Designing a minibinder against a PadR transcription regulator

The target was a transcription regulator PadR N-terminal domain-containing protein, and this sequence may represent just one domain of it: MSTDDTTAGHLQELRRGTVVLGCLVRLREPDYGYALLESLNELGITVDANTLYPLLRRLEKQGLLTSEWNTDEARPRKFYRTSPAGEQLAGVLTADWKNIDRALTRLTSGDDR

The starting binder was a helical miniprotein of 76 residues: SEEEKAEARFEYNKLMAFFRESVKEGDLEEFKEFVKNSKLFEGNAEELIELIDSGEYEKAEKFFKEILKKEGYLEQ

Folding the sequences together gives this model.
């Protein structure tokens, strides 16, 4: 494994789980899957289609997202929206992320203040 | 473009999942309403719905796939 491959692997491990939170927060505004994919990557939450689309299906089956087909255009598109249960989970995940951020900041800065 | 091909493949899989899950769960009314309201199936909606209503789900799936392939959702 080259130095670049090693770094990429550890970056992926650091970012694991952020996609779920990203989806739940971003889909407070309904959007279709490809637009969501682009939005997350532009924000720096790196994800590919082969990872995102199975995740969206799983979140929907868990009741954390709802979806609806939009048939107003010549080619129908499926829109996703964060459900009330998904919003509650987003709150829990956001709070935990903030706690993790605080802990890591103390460690990396060496500052107990 | 490669992005357009990736999107088309993803939407194909989602449309096929919609049909297959509707058959599995016995809840085909939402799927039939989708077909009736979608411009994608103009000219073909009645035949597809008739296959579904008659319980010809394998034929319905084949026809659904053919419509999607004709409209450019899948090149494989």
């Amino acid at each position: 494994m080259s130095t670049d491959d090693t770094t990429a692997g550890h970056l992926q491990e650091l970012r694991r789980g952020t996609v779920v939170l990203g989806c739940l927060v971003r889909l407070r505004e309904p959007d279709y899957g490809y637009a969501l994919l682009e939005s997350l990557n532009e924000l720096g939450i790196t994800v590919d289609a082969n990872t995102l689309y199975p995740l969206l299906r799983r979140l929907e089956k868990q009741g954390l997202l709802t979806s609806e087909w939009n048939t107003d255009e010549a080619r129908p598109r499926k829109f996703y929206r964060t459900s009330p249960a998904g919003e509650q989970l987003a709150g829990v995940l956001t709070a935990d992320w903030k706690n993790i951020d605080r802990a890591l900041t103390r460690l990396t800065s060496g500052d107990d203040r | 473009s490669e992005e357009e091909k990736a999107e088309a493949r993803f939407e194909y899989n989602k449309l096929m999942a919609f049909f297959r899950e509707s058959v599995k769960e016995g809840d085909l009314e939402e799927f039939k309403e989708f077909v009736k309201n979608s411009k994608l199936f103009e000219g073909n909606a009645e035949e597809l719905i008739e296959l579904i209503d008659s319980g010809e789900y394998e034929k319905a799936e084949k026809f659904f796939k053919e419509i999607l392939k004709k409209e450019g959702y899948l090149e494989q």

The site on the target combined a helical surface, including Y34, E38, Y53 and R57, with strand residues W69, R77, K78 and Y80 and a loop carrying A74, R75 and P76. All structures and outcomes here came from computation, not from measurement. Each design was made from, and compared with, the best one so far, called the working design. Mutations always refer to the binder.

The first design, E7I+E71Y, replaced glutamates in helices 1 and 4. Their contacts were unknown, because the starting binder could not be placed reliably on the target. Predicted binding was reduced. The variant's placement was also uncertain, leaving no structural explanation.

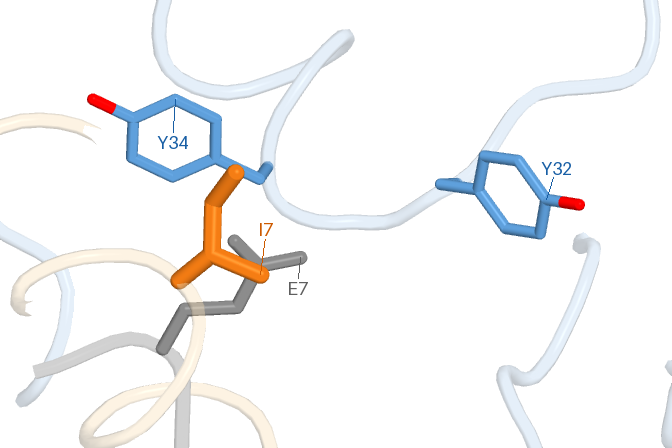
E7I is shown near target Y32 and Y34, with the old side chain gray, the new one orange and target residues blue. Each close-up shows one of several predicted models, with close polar atoms joined by dashes; a bond that most other predictions lack is treated as absent in the text.

E11Q exchanged a helix 1 glutamate, its partners likewise unknown, for a neutral amide of similar size. This design was expected to be a weaker binder, and it too lacked a dependable position on the target.

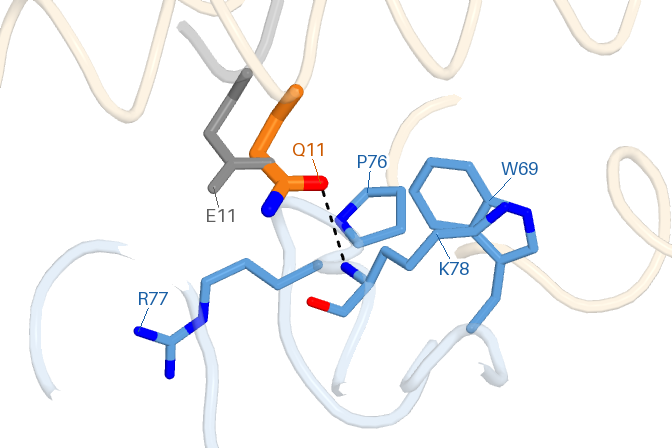
E11Q is shown with target W69, P76, R77 and K78.

E3W+F10I put a large aromatic near the start of helix 1 and traded another for a branched side chain. Neither old residue had assignable contacts. Predicted affinity fell, and the model was too uncertain to say why.

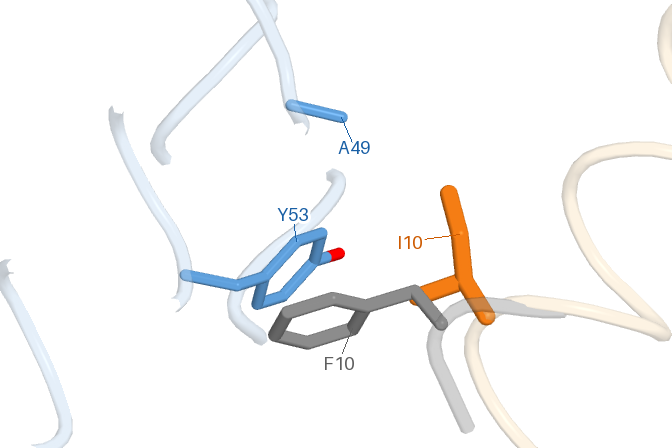
F10I is shown with target A49 and Y53.

F10L+L15Y, again on the unplaced starting binder, in effect moved an aromatic ring farther along helix 1. The pair was predicted to be deleterious, and no trustworthy arrangement emerged.

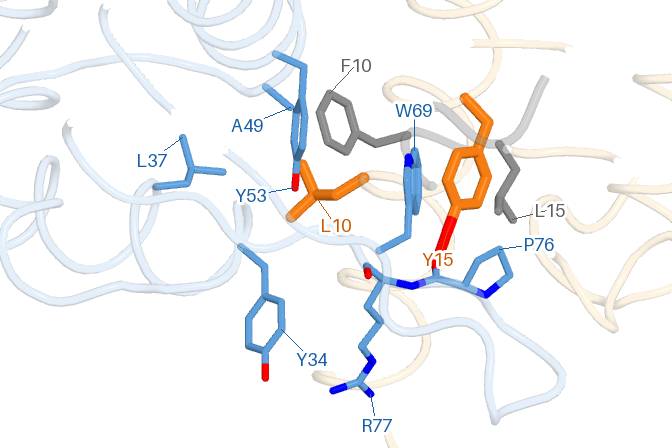
F10L+L15Y is shown with target Y34, L37, A49, Y53, W69, P76 and R77.

K39V+L40F made a binder loop with undetermined contacts more hydrophobic. The design was predicted to bind more weakly. Its docking stayed unresolved, and the starting sequence remained the working design.

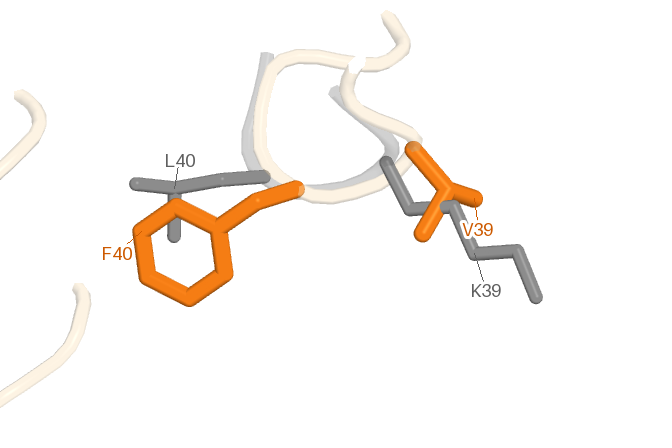
K39V+L40F is shown with the old binder overlaid on the new pose and no target residue near enough to draw.

E3R reversed a charge early in helix 1, where the glutamate had no established partner. Predicted affinity rose. The binder now took up a defined position, with R3 lying against target Y34 and E38 and forming a salt bridge to E38. Arginine probably suited this spot because its long side chain could rest on the tyrosine while reaching an acid that would repel glutamate. This became the working design.

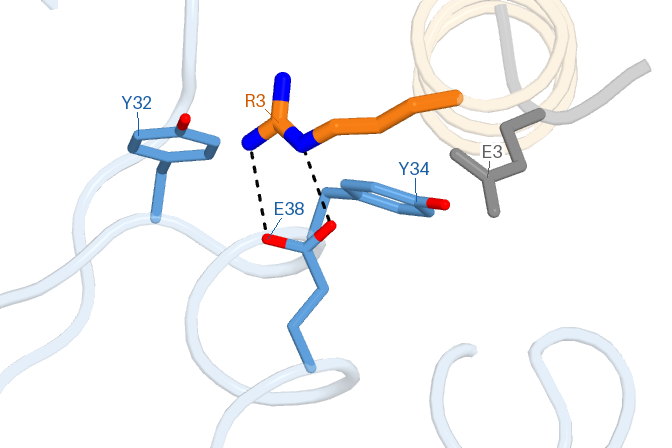
E3R is shown with target Y32, Y34 and E38.

A8S+E21D changed two helix 1 residues: A8 grazed target R75, while E21 made a salt bridge with target R57. Predicted binding was reduced, and the placement became unreliable again. The shorter aspartate may have struggled to reach R57, and both new residues favor helices less than the old ones, but their effects could not be separated.

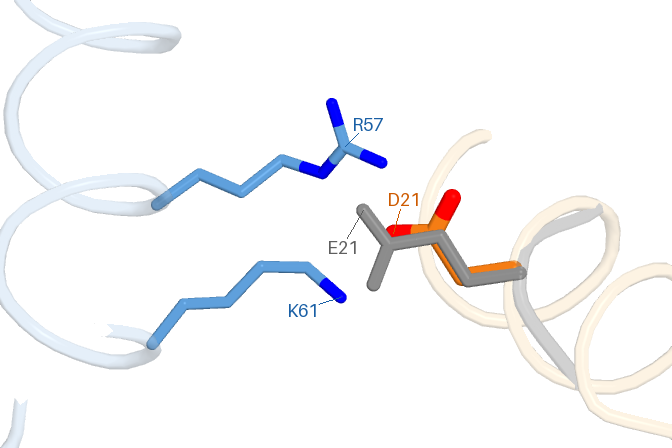
E21D is shown with target R57 and K61, the variant overlaid on the earlier design's pose.

In F10N+E11F, the original F10 nestled against target G33, Y34 and A49, whereas E11 only skimmed target Y32, Y34, P76, R77 and K78. This design was expected to be a much weaker binder. It could no longer be positioned with confidence. Replacing a well-packed ring with a small polar amide was a plausible cause, though the added bulk at position 11 might also have contributed.

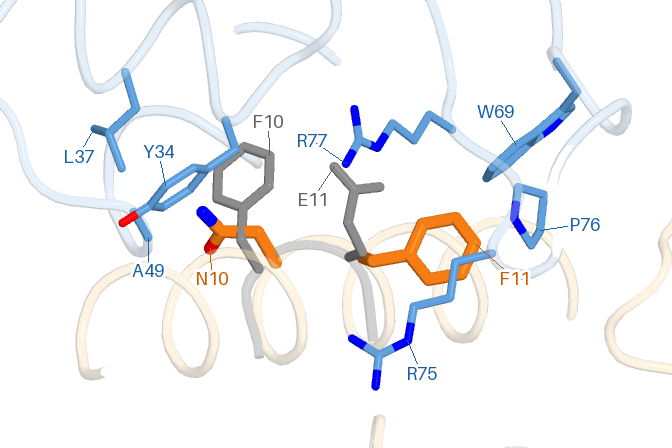
F10N+E11F is overlaid on the earlier design's pose, with target Y34, L37, A49, W69, R75, P76 and R77.

N37K altered a helix 2 residue that made a backbone hydrogen bond to target T71. The mutation was predicted to be beneficial and was carried forward. Yet K37 only brushed T71, and binder R3 lost its packing against target E38, so the contacts did not explain the gain. The working design was now E3R+N37K.

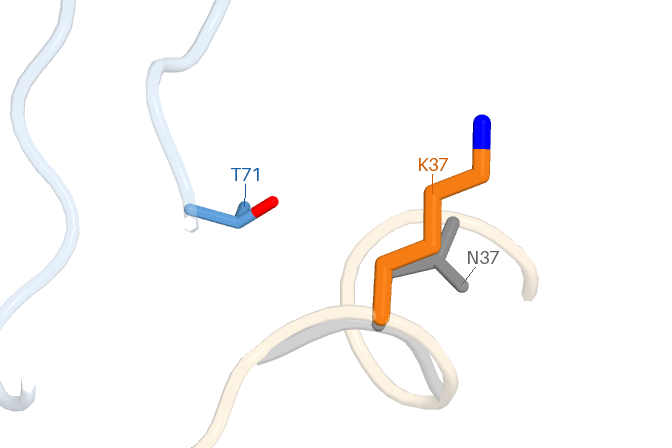
N37K is shown with target T71.

N13D introduced a negative charge in helix 1, where the asparagine lightly touched target Y53. Predicted binding was essentially unchanged. Aspartate kept that glancing contact, while binder R3 shifted its packing from target Y34 to E38. The similar shapes of asparagine and aspartate may explain the tolerance. The mutation was not kept.

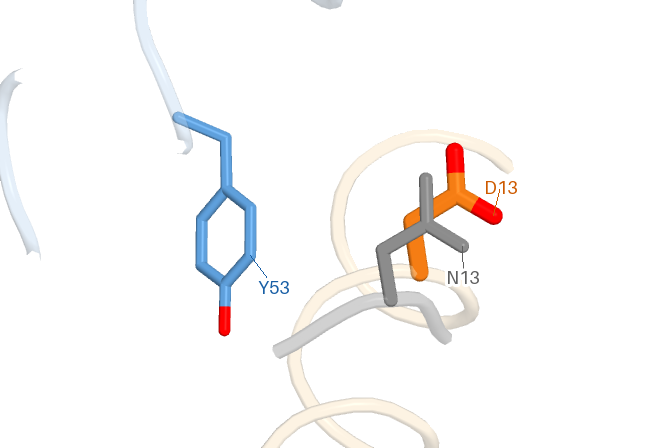
N13D is shown with target Y53.

K14E+K39P replaced two lysines. In helix 1, K14 lay against target Y53 and Y80 and hydrogen-bonded to Y80. In the loop, K39 contacted target D72 and hydrogen-bonded to its backbone. The design was predicted to bind much more tightly.

Binder E14 kept the Y80 hydrogen bond and fitted among target Y53, W69, K78 and Y80, while P39 rested on target A74. Binder E11 gained a salt bridge to target R77, although binder E25 lost one to target K61 and binder G72 lost a backbone hydrogen bond to target R75. An acid probably suited the neighborhood of target R77 and K78 better than lysine, and proline may have steadied the loop. Neither mutation was tested alone, and both joined the working design.

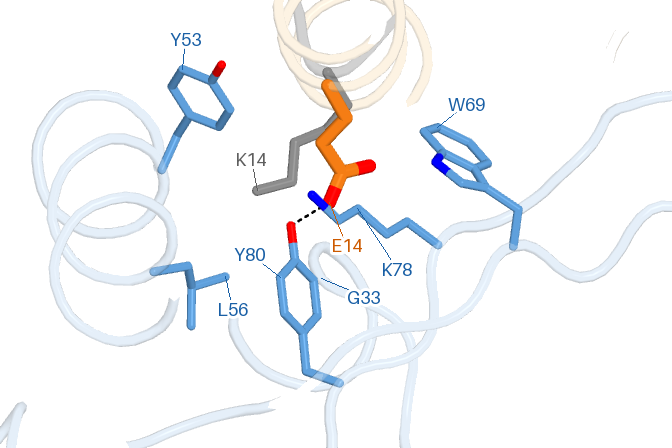
K14E is shown with target G33, Y53, L56, W69, K78 and Y80.

A8Y+F10I came next. Binder A8 had only marginal contact with target R75, while F10 now sat among target G33, Y34, A49, L52 and Y53. Predicted affinity fell sharply. Y8 leaned on R75, which gained salt bridges to binder E7 and E11 but lost its hydrogen bond to the backbone of binder E71. I10 did not reach L52 or Y53, and binder A6 came away from target Y34. Isoleucine probably underfilled the ring's space, although the tyrosine could have shared the responsibility.

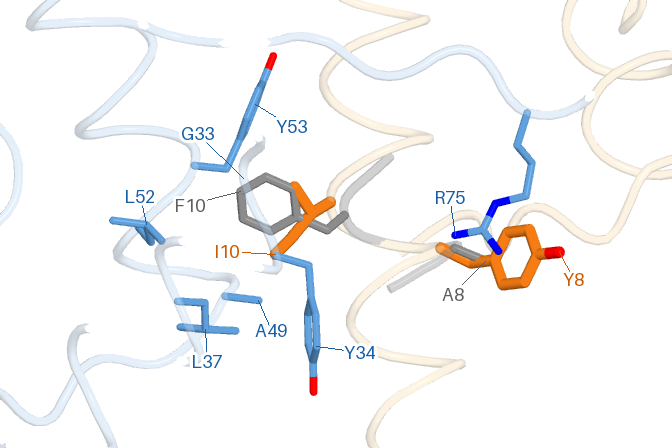
A8Y+F10I is shown with target G33, Y34, L37, A49, L52, Y53 and R75.

L40Y enlarged a loop residue that rested against target P76 and shared a backbone-to-backbone hydrogen bond with target A74. The mutation was predicted to be deleterious. Tyrosine preserved both contacts, but binder P39 left A74. Target R75 also exchanged its bond to the backbone of binder E71 for interactions with binder E11 and Y73. The larger ring may have disturbed the fit between the two loops.

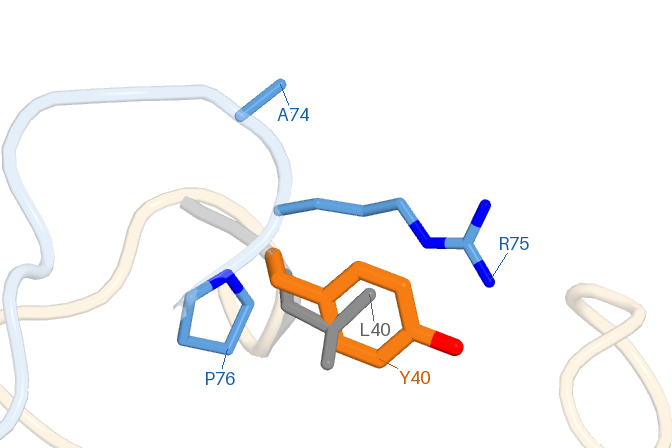
L40Y is shown with target A74, R75 and P76.

E7A trimmed a helix 1 glutamate that touched target Y34 and formed a salt bridge with target R77. It was predicted to be roughly neutral and was not adopted. Alanine still reached Y34, though the salt bridge disappeared, as did the contact between binder P39 and target A74. Perhaps the bridge was dispensable because binder E11 also paired with R77.

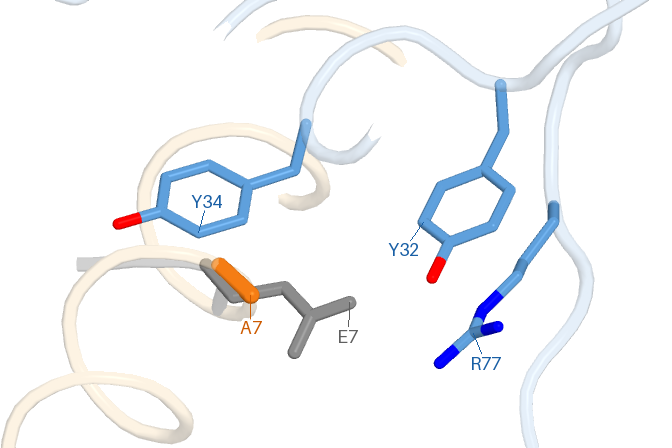
E7A is shown with target Y32, Y34 and R77.

E14L+E71W made two acidic positions hydrophobic. E14 contacted target Y53, W69 and K78 and hydrogen-bonded to Y80, while the backbone of E71, in helix 4, bonded to target R75. Predicted binding was greatly reduced. W71 kept the backbone bond and added contact with target A74, but L14 retained only Y53 and W69, and binder E11 lost its salt bridge to target R77. The lost polar interactions were a likely cause, though the pair did not isolate position 14.

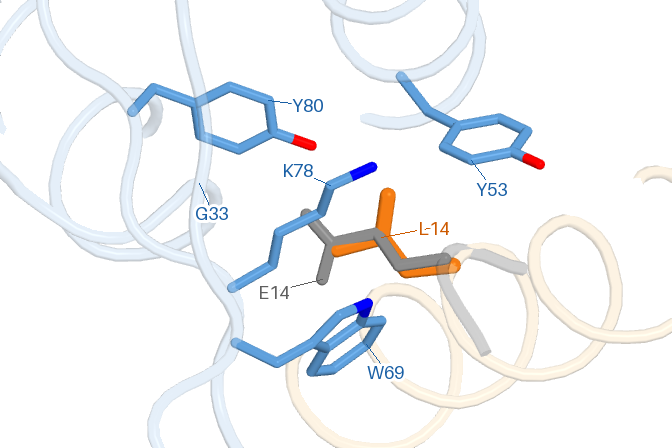
E14L is shown with target G33, Y53, W69, K78 and Y80.

E14F changed only that glutamate, the hydrogen-bond partner of target Y80. The design was predicted to bind more weakly. Phenylalanine still touched target Y53, W69, K78 and Y80, but could not make the hydrogen bond. Binder E11 again lost its bridge to target R77, and target Y53 lost its packing with binder F10 and its bond to the backbone of binder N13. New contacts from binder E7, F10 and A17 to target Y32, L37 and Y53, respectively, apparently did not compensate. This suggested that packing alone was not enough at position 14.

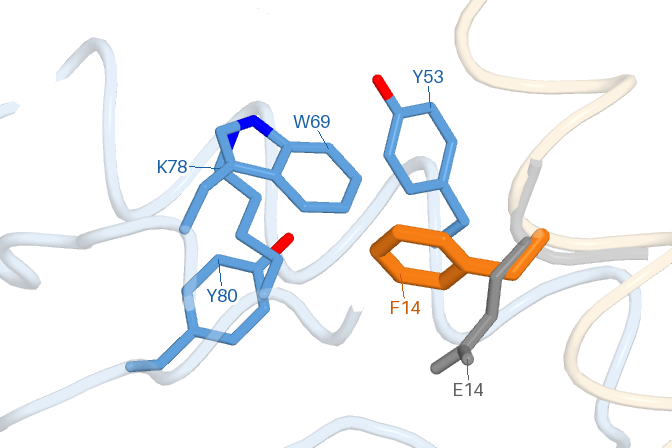
E14F is shown with target Y53, W69, K78 and Y80, the old binder overlaid on the new pose.

The best design overall was E3R+K14E+N37K+K39P, expected to be a far stronger binder than the start and modelled with a confident interface: SEREKAEARFEYNELMAFFRESVKEGDLEEFKEFVKKSPLFEGNAEELIELIDSGEYEKAEKFFKEILKKEGYLEQ

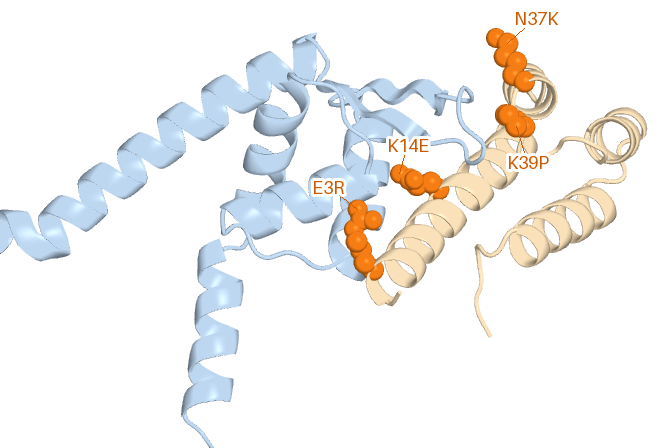
The final complex is shown with the target pale blue, the binder pale orange and side chains that differ from the start as orange spheres.

The predictions favored an interface carried mainly by binder helix 1. That meant arginine at position 3 beside target E38, phenylalanine at 10 reaching from target Y34 to L52 and Y53, and glutamate at 14 near target K78, hydrogen-bonded to Y80. Binder E11 paired with target R77, and binder E21 with target R57 and K61, while positions 7 and 13 tolerated the substitutions tried. Alongside these, hydrophobic binder residues L15, F18 and F34 covered target W69, and binder P39 and L40 met the target loop at A74 and P76. Lysine was favored at binder position 37, for no evident structural reason.

The predictions argued against a hydrophobic replacement at binder position 14 and a bulky aromatic at 40. They also disfavored smaller residues at 10 and a shorter acid at 21, though only on the evidence of paired mutations. Extra contacts around target R75 did not raise predicted affinity when existing packing was lost in exchange.